A binder for the divalent-cation tolerance protein CutA faces a mixed chemical problem. At this site, two leucines sit among acids, amides and histidines, spread over helices and loops. Covering the greasy parts means displacing water from the polar groups beside them, which then need new partners.

The target sequence: MEYIIVFCTTDNKENAELIAHTLVKEKLAACTNIIPQINSIYTWKEQIVQDEELLLLIKTRKELFEEVKNRILSLHNYEIPEIISVNINDGSKSYLDWIKENTTKKDCL

The starting minibinder, 63 residues long: GAEETEALVDPAFEVAVRVFEAYGGDSAVALRFAKENFREYLGEERYKKLRRRLYRYLLEQVQ

Backbone model:
Amino acid sequence: MEYIIVFCTTDNKENAELIAHTLVKEKLAACTNIIPQINSIYTWKEQIVQDEELLLLIKTRKELFEEVKNRILSLHNYEIPEIISVNINDGSKSYLDWIKENTTKKDCL
Amino acid sequence: GAEETEALVDPAFEVAVRVFEAYGGDSAVALRFAKENFREYLGEERYKKLRRRLYRYLLEQVQ
Repeated sequence: MEYIIVFCTTDNKENAELIAHTLVKEKLAACTNIIPQINSIYTWKEQIVQDEELLLLIKTRKELFEEVKNRILSLHNYEIPEIISVNINDGSKSYLDWIKENTTKKDCL
Repeated sequence: GAEETEALVDPAFEVAVRVFEAYGGDSAVALRFAKENFREYLGEERYKKLRRRLYRYLLEQVQ
């Protein structure tokens, strides 16, 4: 079983909370952390811009990445939101088992 | 003004809530409907206000 953290940014608290709660309720994520303020500095249309954003850290199973991505896209207010992942190389067994248990839909057909 | 914004945003919000309810409580359908049907009509500033109200409402439904 492979586990990942998915990183996603958004520009308002309500959107971040909607995404986080939706992913957990639908068992697409075991946990989503919301970091309430980051500064994002990037090039847009050949200009350097700076925005205040929120950062989501989404803990889930690697095989769910495409579903997580598609669900975020359906709820996100950006046309091209940041959605990237990294592998969790190691974790405590009990915590990783907890991720698996909370991302497994019971009675799926 | 604030009263004029409320007069335009309130009916759009109510329609989007009815769409949410009609499609089985689907947040994505409601947000897409609001974007496709009200963004140009309201303009960006009023649409952002509509969008924030919808996020708050939809969050209450998920919780």

All structures here are modeled, so read every effect on binding as a prediction rather than a measurement. A script picks the substitutions, and each trial is built on and compared with the incumbent, the best design so far. Substituted residues always belong to the binder, and the residues they touch belong to the target.

What are L58S, L59R and Q63D likely to do to binding? L58 rests on the target's L18, L59 lies against E17 and H21, and Q63 hydrogen-bonds to H21. They likely diminish it. No reliable pose emerges, perhaps because two polar replacements strip the binder's third helix of its greasy grip.

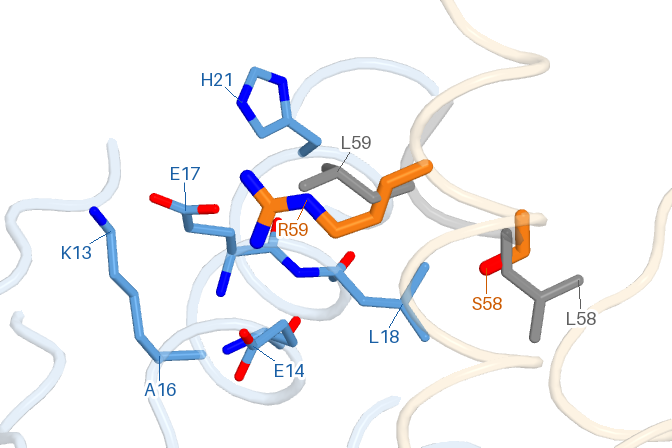
L59R and L58S laid onto the earlier pose near E17, L18 and H21, with old side chains gray, new ones orange and target residues blue. In every panel, a dashed line is a polar contact in that particular model; the description keeps to bonds found in a majority of the models.

Does affinity rise or fall with L31E and R56Y? L31 sits against the target's L75, while R56 only grazes E14. Predicted affinity falls, and the binder's placement becomes uncertain. A carboxylate is a poor partner for leucine, though the tyrosine may share the blame.

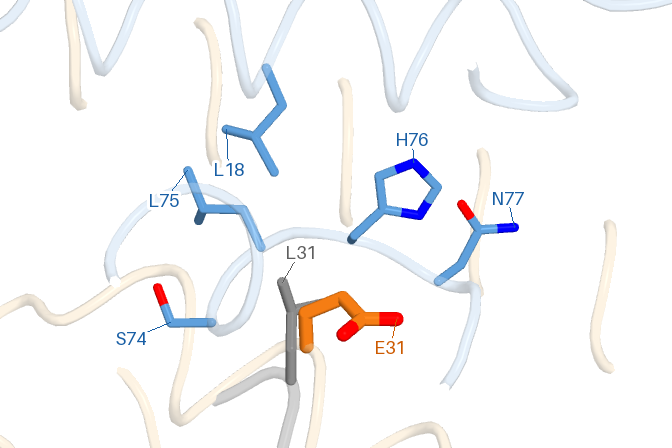
L31E near the target's S74, L75 and H76.

Would L31V and Y55S strengthen the grip? L31 touches L75, and Y55 spreads across N12, E14, N15, L18 and N77. Yes, predicted binding strengthens, and both carry forward. V31 keeps L75, while S55 touches E14 and hydrogen-bonds to N15. The binder's A28 loses S74, but its R51 gains hydrogen bonds to N77 and the L75 backbone, and its R52 settles against E14. Less bulk may let these polar groups meet.

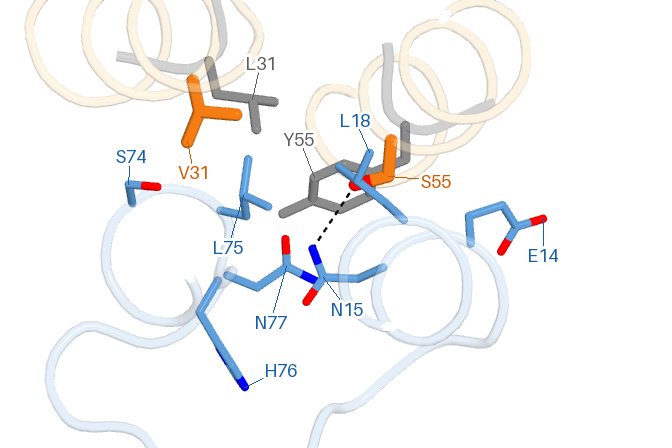
Y55S and L31V among the target's E14, N15, L18, L75 and N77.

What's the likely effect of F13L, L50F and V62I? Only V62 has steady contacts, touching H21 and K25 and bonding to K25 through its backbone. Likely a gain in binding, and all three join the incumbent. I62 lies against H21 and T22, although the binder's Q63 stops packing against H21. Isoleucine's extra carbon may fit this patch better, or the other two, still out of contact, may help the fold.

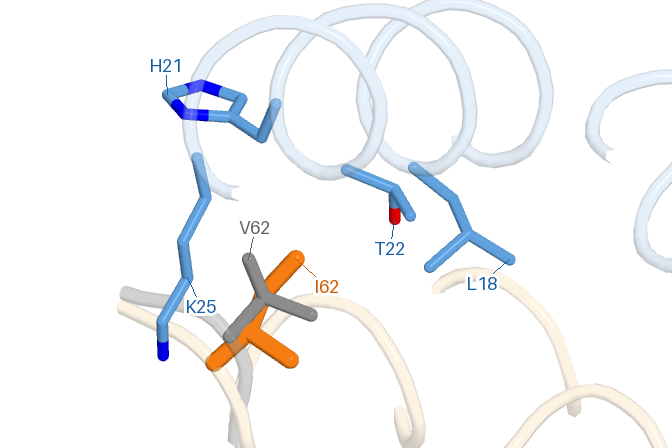
V62I beside the target's H21, T22 and K25.

How should R52N and L59T affect binding? R52 touches N12 and forms a salt bridge with E14, and L59 covers E17, L18 and H21. They likely diminish it. N52 hydrogen-bonds to N12, and T59 bonds to the L18 backbone and still touches H21. Those bonds apparently fail to repay the lost charge pair and nonpolar cover.

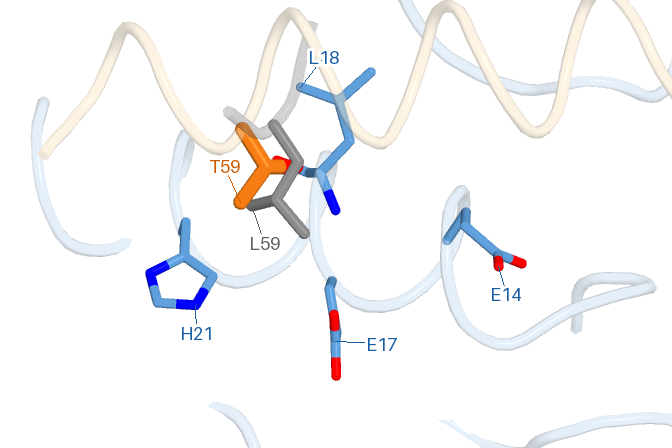
L59T near the target's E17, L18 and H21.

Does the variant with L58Y, L59V and I62H gain or lose affinity? The outgoing residues together cover E17, L18, H21 and T22. It loses heavily in the prediction, with no dependable pose. Reshaping three aliphatic side chains at once probably spoils their fit to the target's helix.

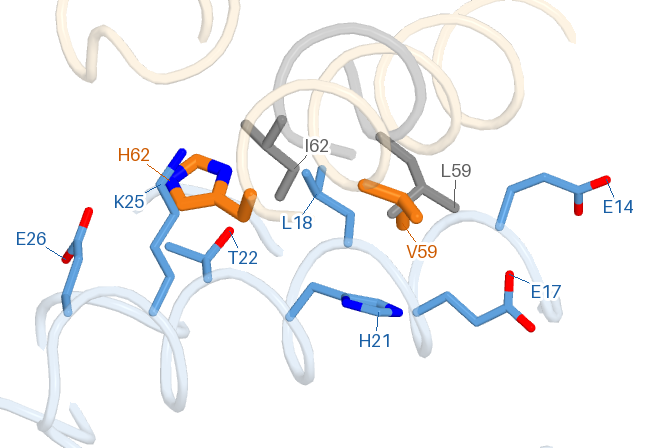
L59V and I62H laid onto the earlier pose near L18, H21 and T22.

Would A28L and R51S tighten the hold? A28 skims R71, S74 and L75, while R51 hydrogen-bonds to N77 and the backbones of L75 and H76. No, the modeled hold weakens sharply and the pose is unresolved. Serine is probably too short for those bonds, and leucine may crowd position 28.

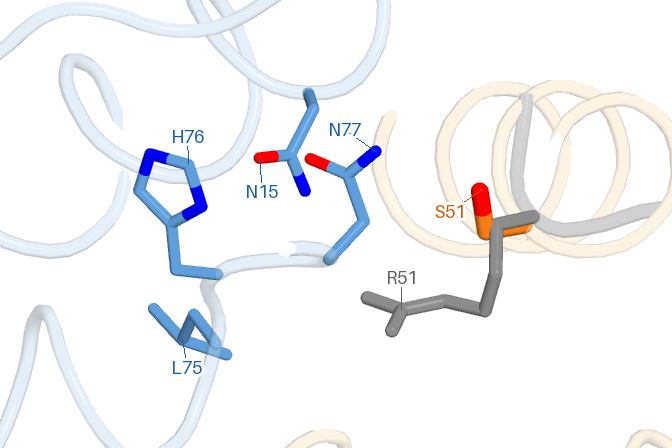
R51S near the target's L75, H76 and N77.

What can we expect from K35E and I62M? K35 hydrogen-bonds to the backbones of L73 and H76, and I62 rests on H21 and T22. Likely a large loss in binding, and no convincing complex appears. Glutamate cannot donate hydrogen bonds to backbone carbonyls as lysine does, though methionine's part is not separable.

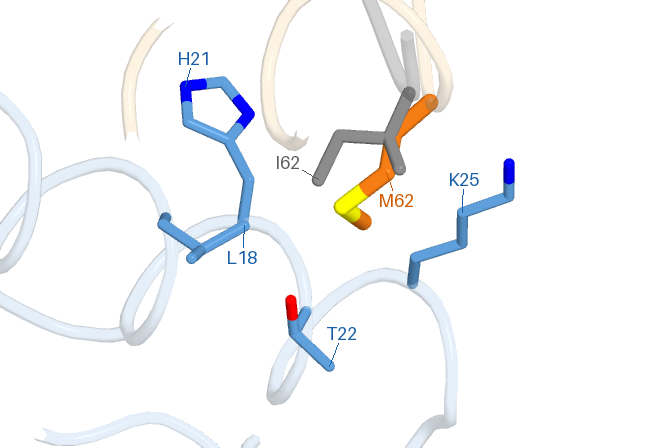
I62M beside the target's H21, T22 and K25.

What is A7R likely to do to binding? A7, in the first helix, has no lasting contact with the target. Likely nothing, so the incumbent stays. The arginine finds no partner either.

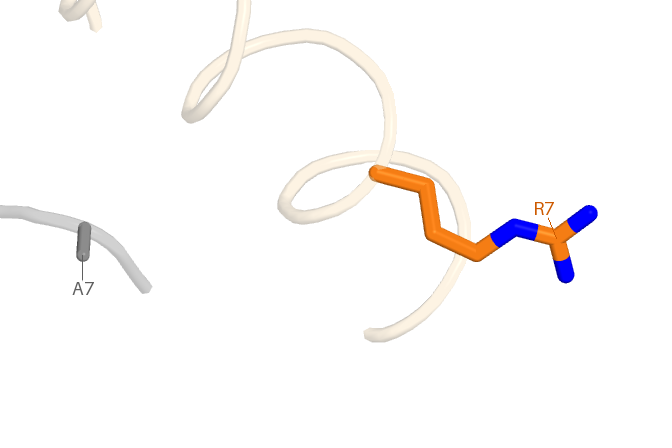
A7R, with the old binder laid onto the new pose and no target residue close enough to draw.

Do Y23N, V31L and I62L raise or lower affinity? Y23 has no regular partner, V31 touches S74 and L75, and I62 touches H21 and T22. Predicted affinity drops steeply. L31 keeps only L75, while L62 retains both partners and adds a backbone bond to K25. These modest shifts hardly explain the drop; N23 still makes no contact, but losing the tyrosine could unsettle the fold.

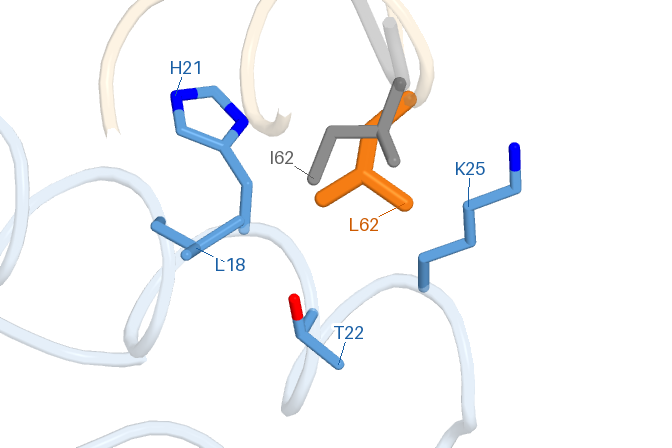
I62L beside the target's H21, T22 and K25.

Would K48L, R56N and L58Y strengthen the grip? K48 brushes D11, R56 now forms a salt bridge with E14, and L58 sits on L18. No, the predicted grip is far weaker, with no trustworthy pose. Two positive charges vanish near target acids, and tyrosine may again fit poorly against L18.

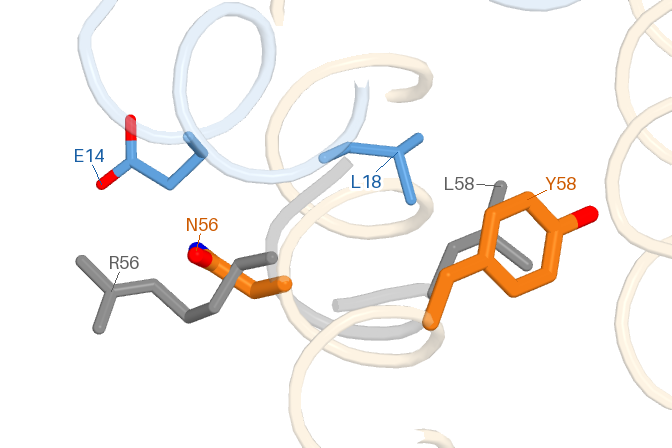
R56N and L58Y near the target's E14 and L18.

What's the likely effect of R51K and R56Q? R51 bonds to L75, H76 and N77, and R56 pairs with E14. Likely a loss in binding. K51 still touches N77 but trades its hydrogen bonds for a salt bridge to D11, and Q56 touches E14 without a charge. Positive charge alone may not replace arginine's branched set of donors at 51.

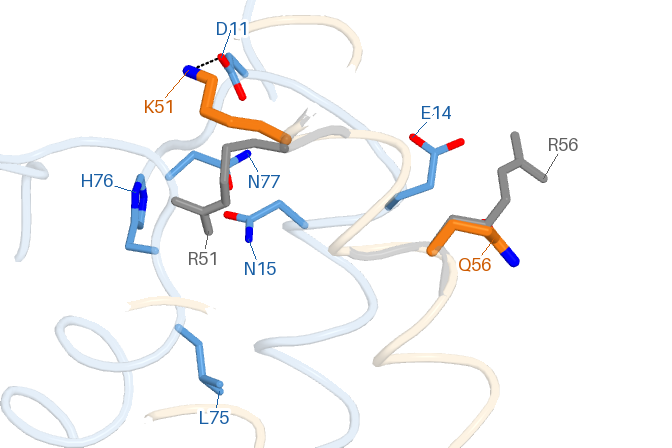
R51K and R56Q near the target's D11, E14, H76 and N77.

What might R39Y and L59I do to binding? R39, in a loop, forms a salt bridge with E79, and L59 spans E17, L18 and H21. They likely diminish it greatly, leaving the pose in doubt. Either could be responsible, although isoleucine branches next to the backbone, like the threonine and valine tried at 59, and may lack leucine's fit.

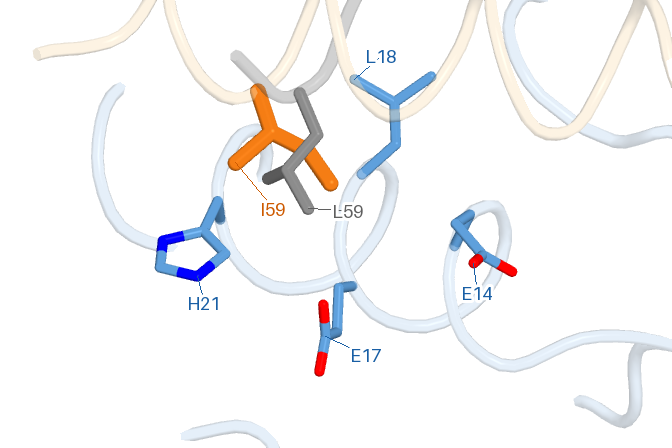
L59I near the target's E17, L18 and H21.

Is affinity gained or lost with R39F, K48I and R51Q? R39 pairs with E79, K48 grazes D11, and R51 holds the stretch from L75 to N77. The model says it is lost. F39 and I48 have no steady partners, and Q51 touches N77 and bonds to its backbone. Glutamine seems to replace only part of arginine's network.

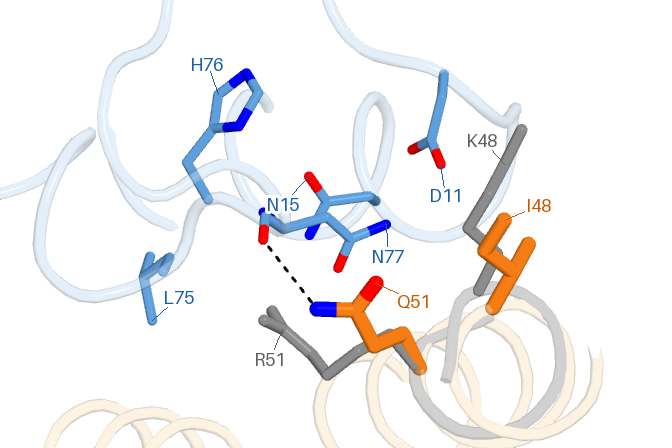
R51Q and K48I near the target's D11, H76 and N77.

Would P11A, R39A and R46A firm up the grip? Of these, only R39 holds the target, through E79. Yes, predicted binding strengthens, and the trio carries forward. None of the alanines makes steady contact, so the E79 salt bridge appears dispensable. Replacing a helical proline may steady the binder, but no single substitution can claim the gain.

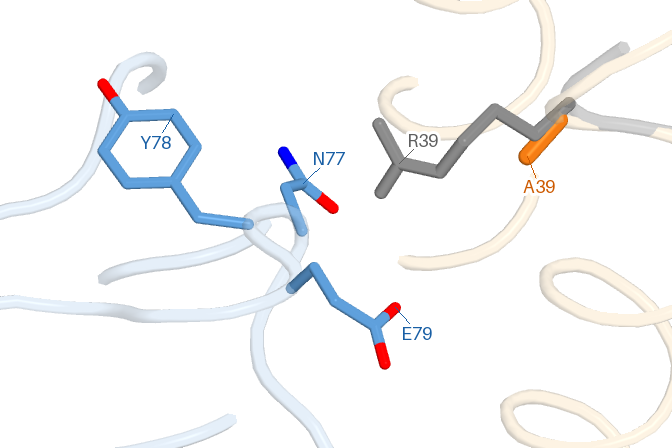
R39A near the target's N77, Y78 and E79.

What should follow from K49E and Y57F? Both positions lie in the third helix, without stable target contacts. Likely a gain in binding, and both are kept. The new residues also stay out of contact, so the interface offers no explanation.

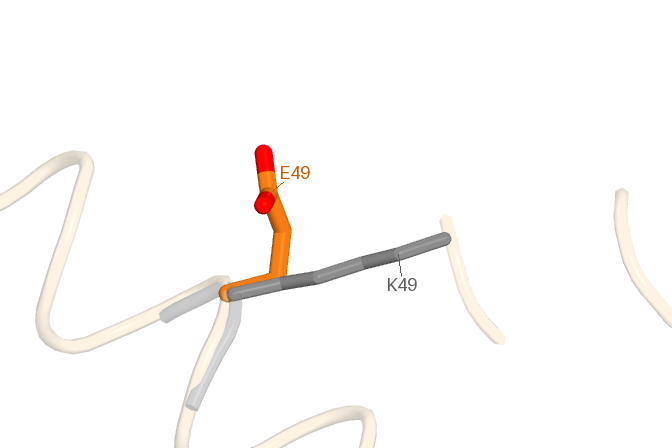
K49E, with no target residue close enough to draw.

What are V31L, R51W and I62S likely to do to binding? V31 touches S74 and L75, R51 bonds to H76 and N77, and I62 covers H21 and T22, with a backbone bond to K25. They likely diminish it a great deal. L31 loses S74, and S62 barely reaches K25. W51 lies against H76 and N77 and bonds to the L75 backbone, which probably cannot offset the lost arginine bonds and cover on H21.

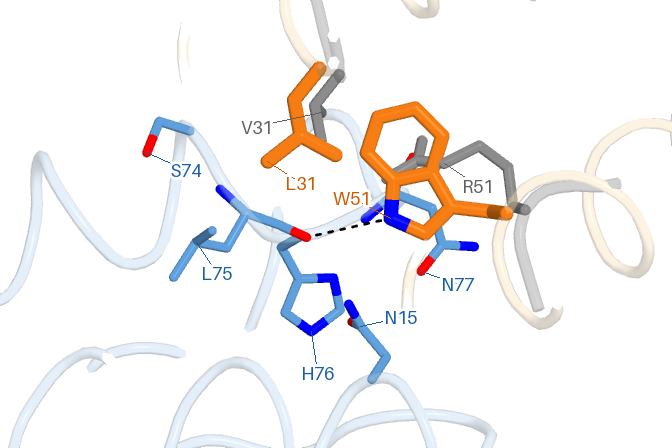
R51W and V31L near the target's S74, L75, H76 and N77.

Do A28Q, K35R and L58A gain or lose affinity? A28 skims R71, S74 and L75, K35 bonds to the H76 backbone, and L58 rests on L18. They bring a large predicted loss and no settled pose. Alanine probably leaves L18 uncovered, while the larger residues at 28 and 35 may crowd the interface.

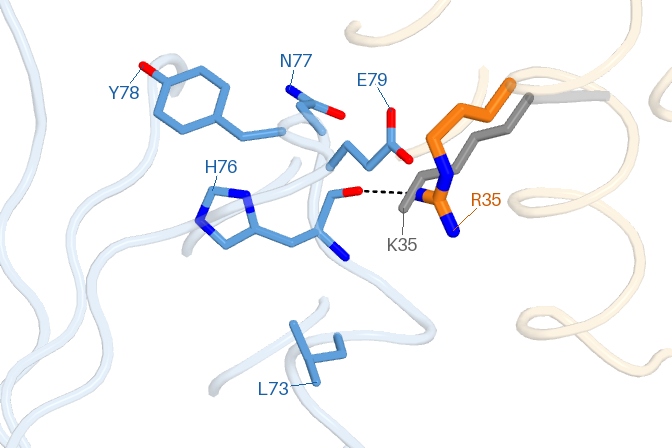
K35R near the target's L73, H76 and N77.

Would V15E strengthen the binder's hold? V15, in the first helix, makes no sustained target contact. Yes, predicted binding strengthens, and the substitution stays. The glutamate makes none either, so the benefit is presumably indirect, perhaps through the binder's fold or charge.

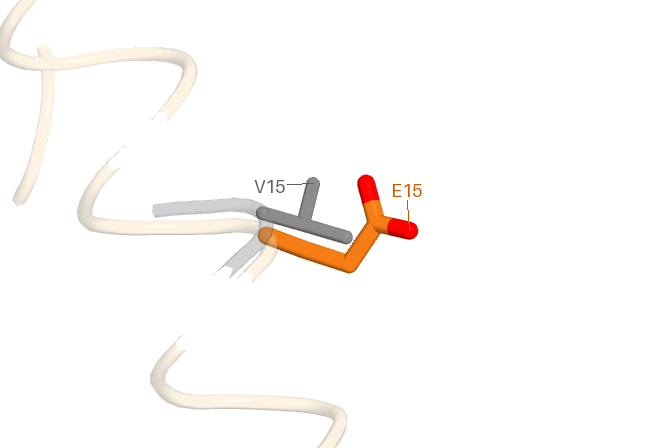
V15E, with no target residue close enough to draw.

That variant is the best overall, with a confidently modeled interface and far better predicted binding than the start. It carries P11A, F13L, V15E, L31V, R39A, R46A, K49E, L50F, Y55S, Y57F and V62I.

The final sequence: GAEETEALVDAALEEAVRVFEAYGGDSAVAVRFAKENFAEYLGEEAYKEFRRRLSRFLLEQIQ

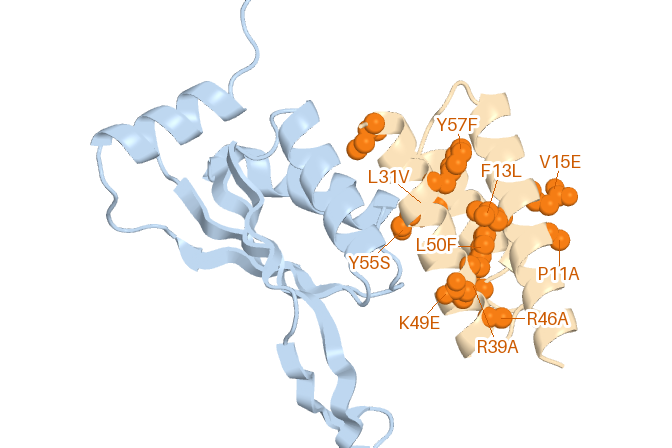
The final complex, with the target pale blue, the binder pale orange and side chains that differ from the start as orange spheres.

The predictions favor a binder that matches each patch of this site, though most evidence comes from grouped substitutions. They favor leucines at 58 and 59 against the target's L18, E17 and H21, with isoleucine at 62 and glutamine at 63 meeting H21. Arginines at 52 and 56 pair with the target's E14, and a small serine at 55 bonds to its N15. Valine at 31 suits S74 and L75, while lysine at 35 and arginine at 51 donate hydrogen bonds to the H76 backbone, with R51 also holding N77.

The models disfavor designs that replace either leucine or R51, remove the charges facing E14, enlarge A28, or put acids at 31 or 35. A salt bridge to E79 looks optional, and positions away from the interface can also improve predicted binding.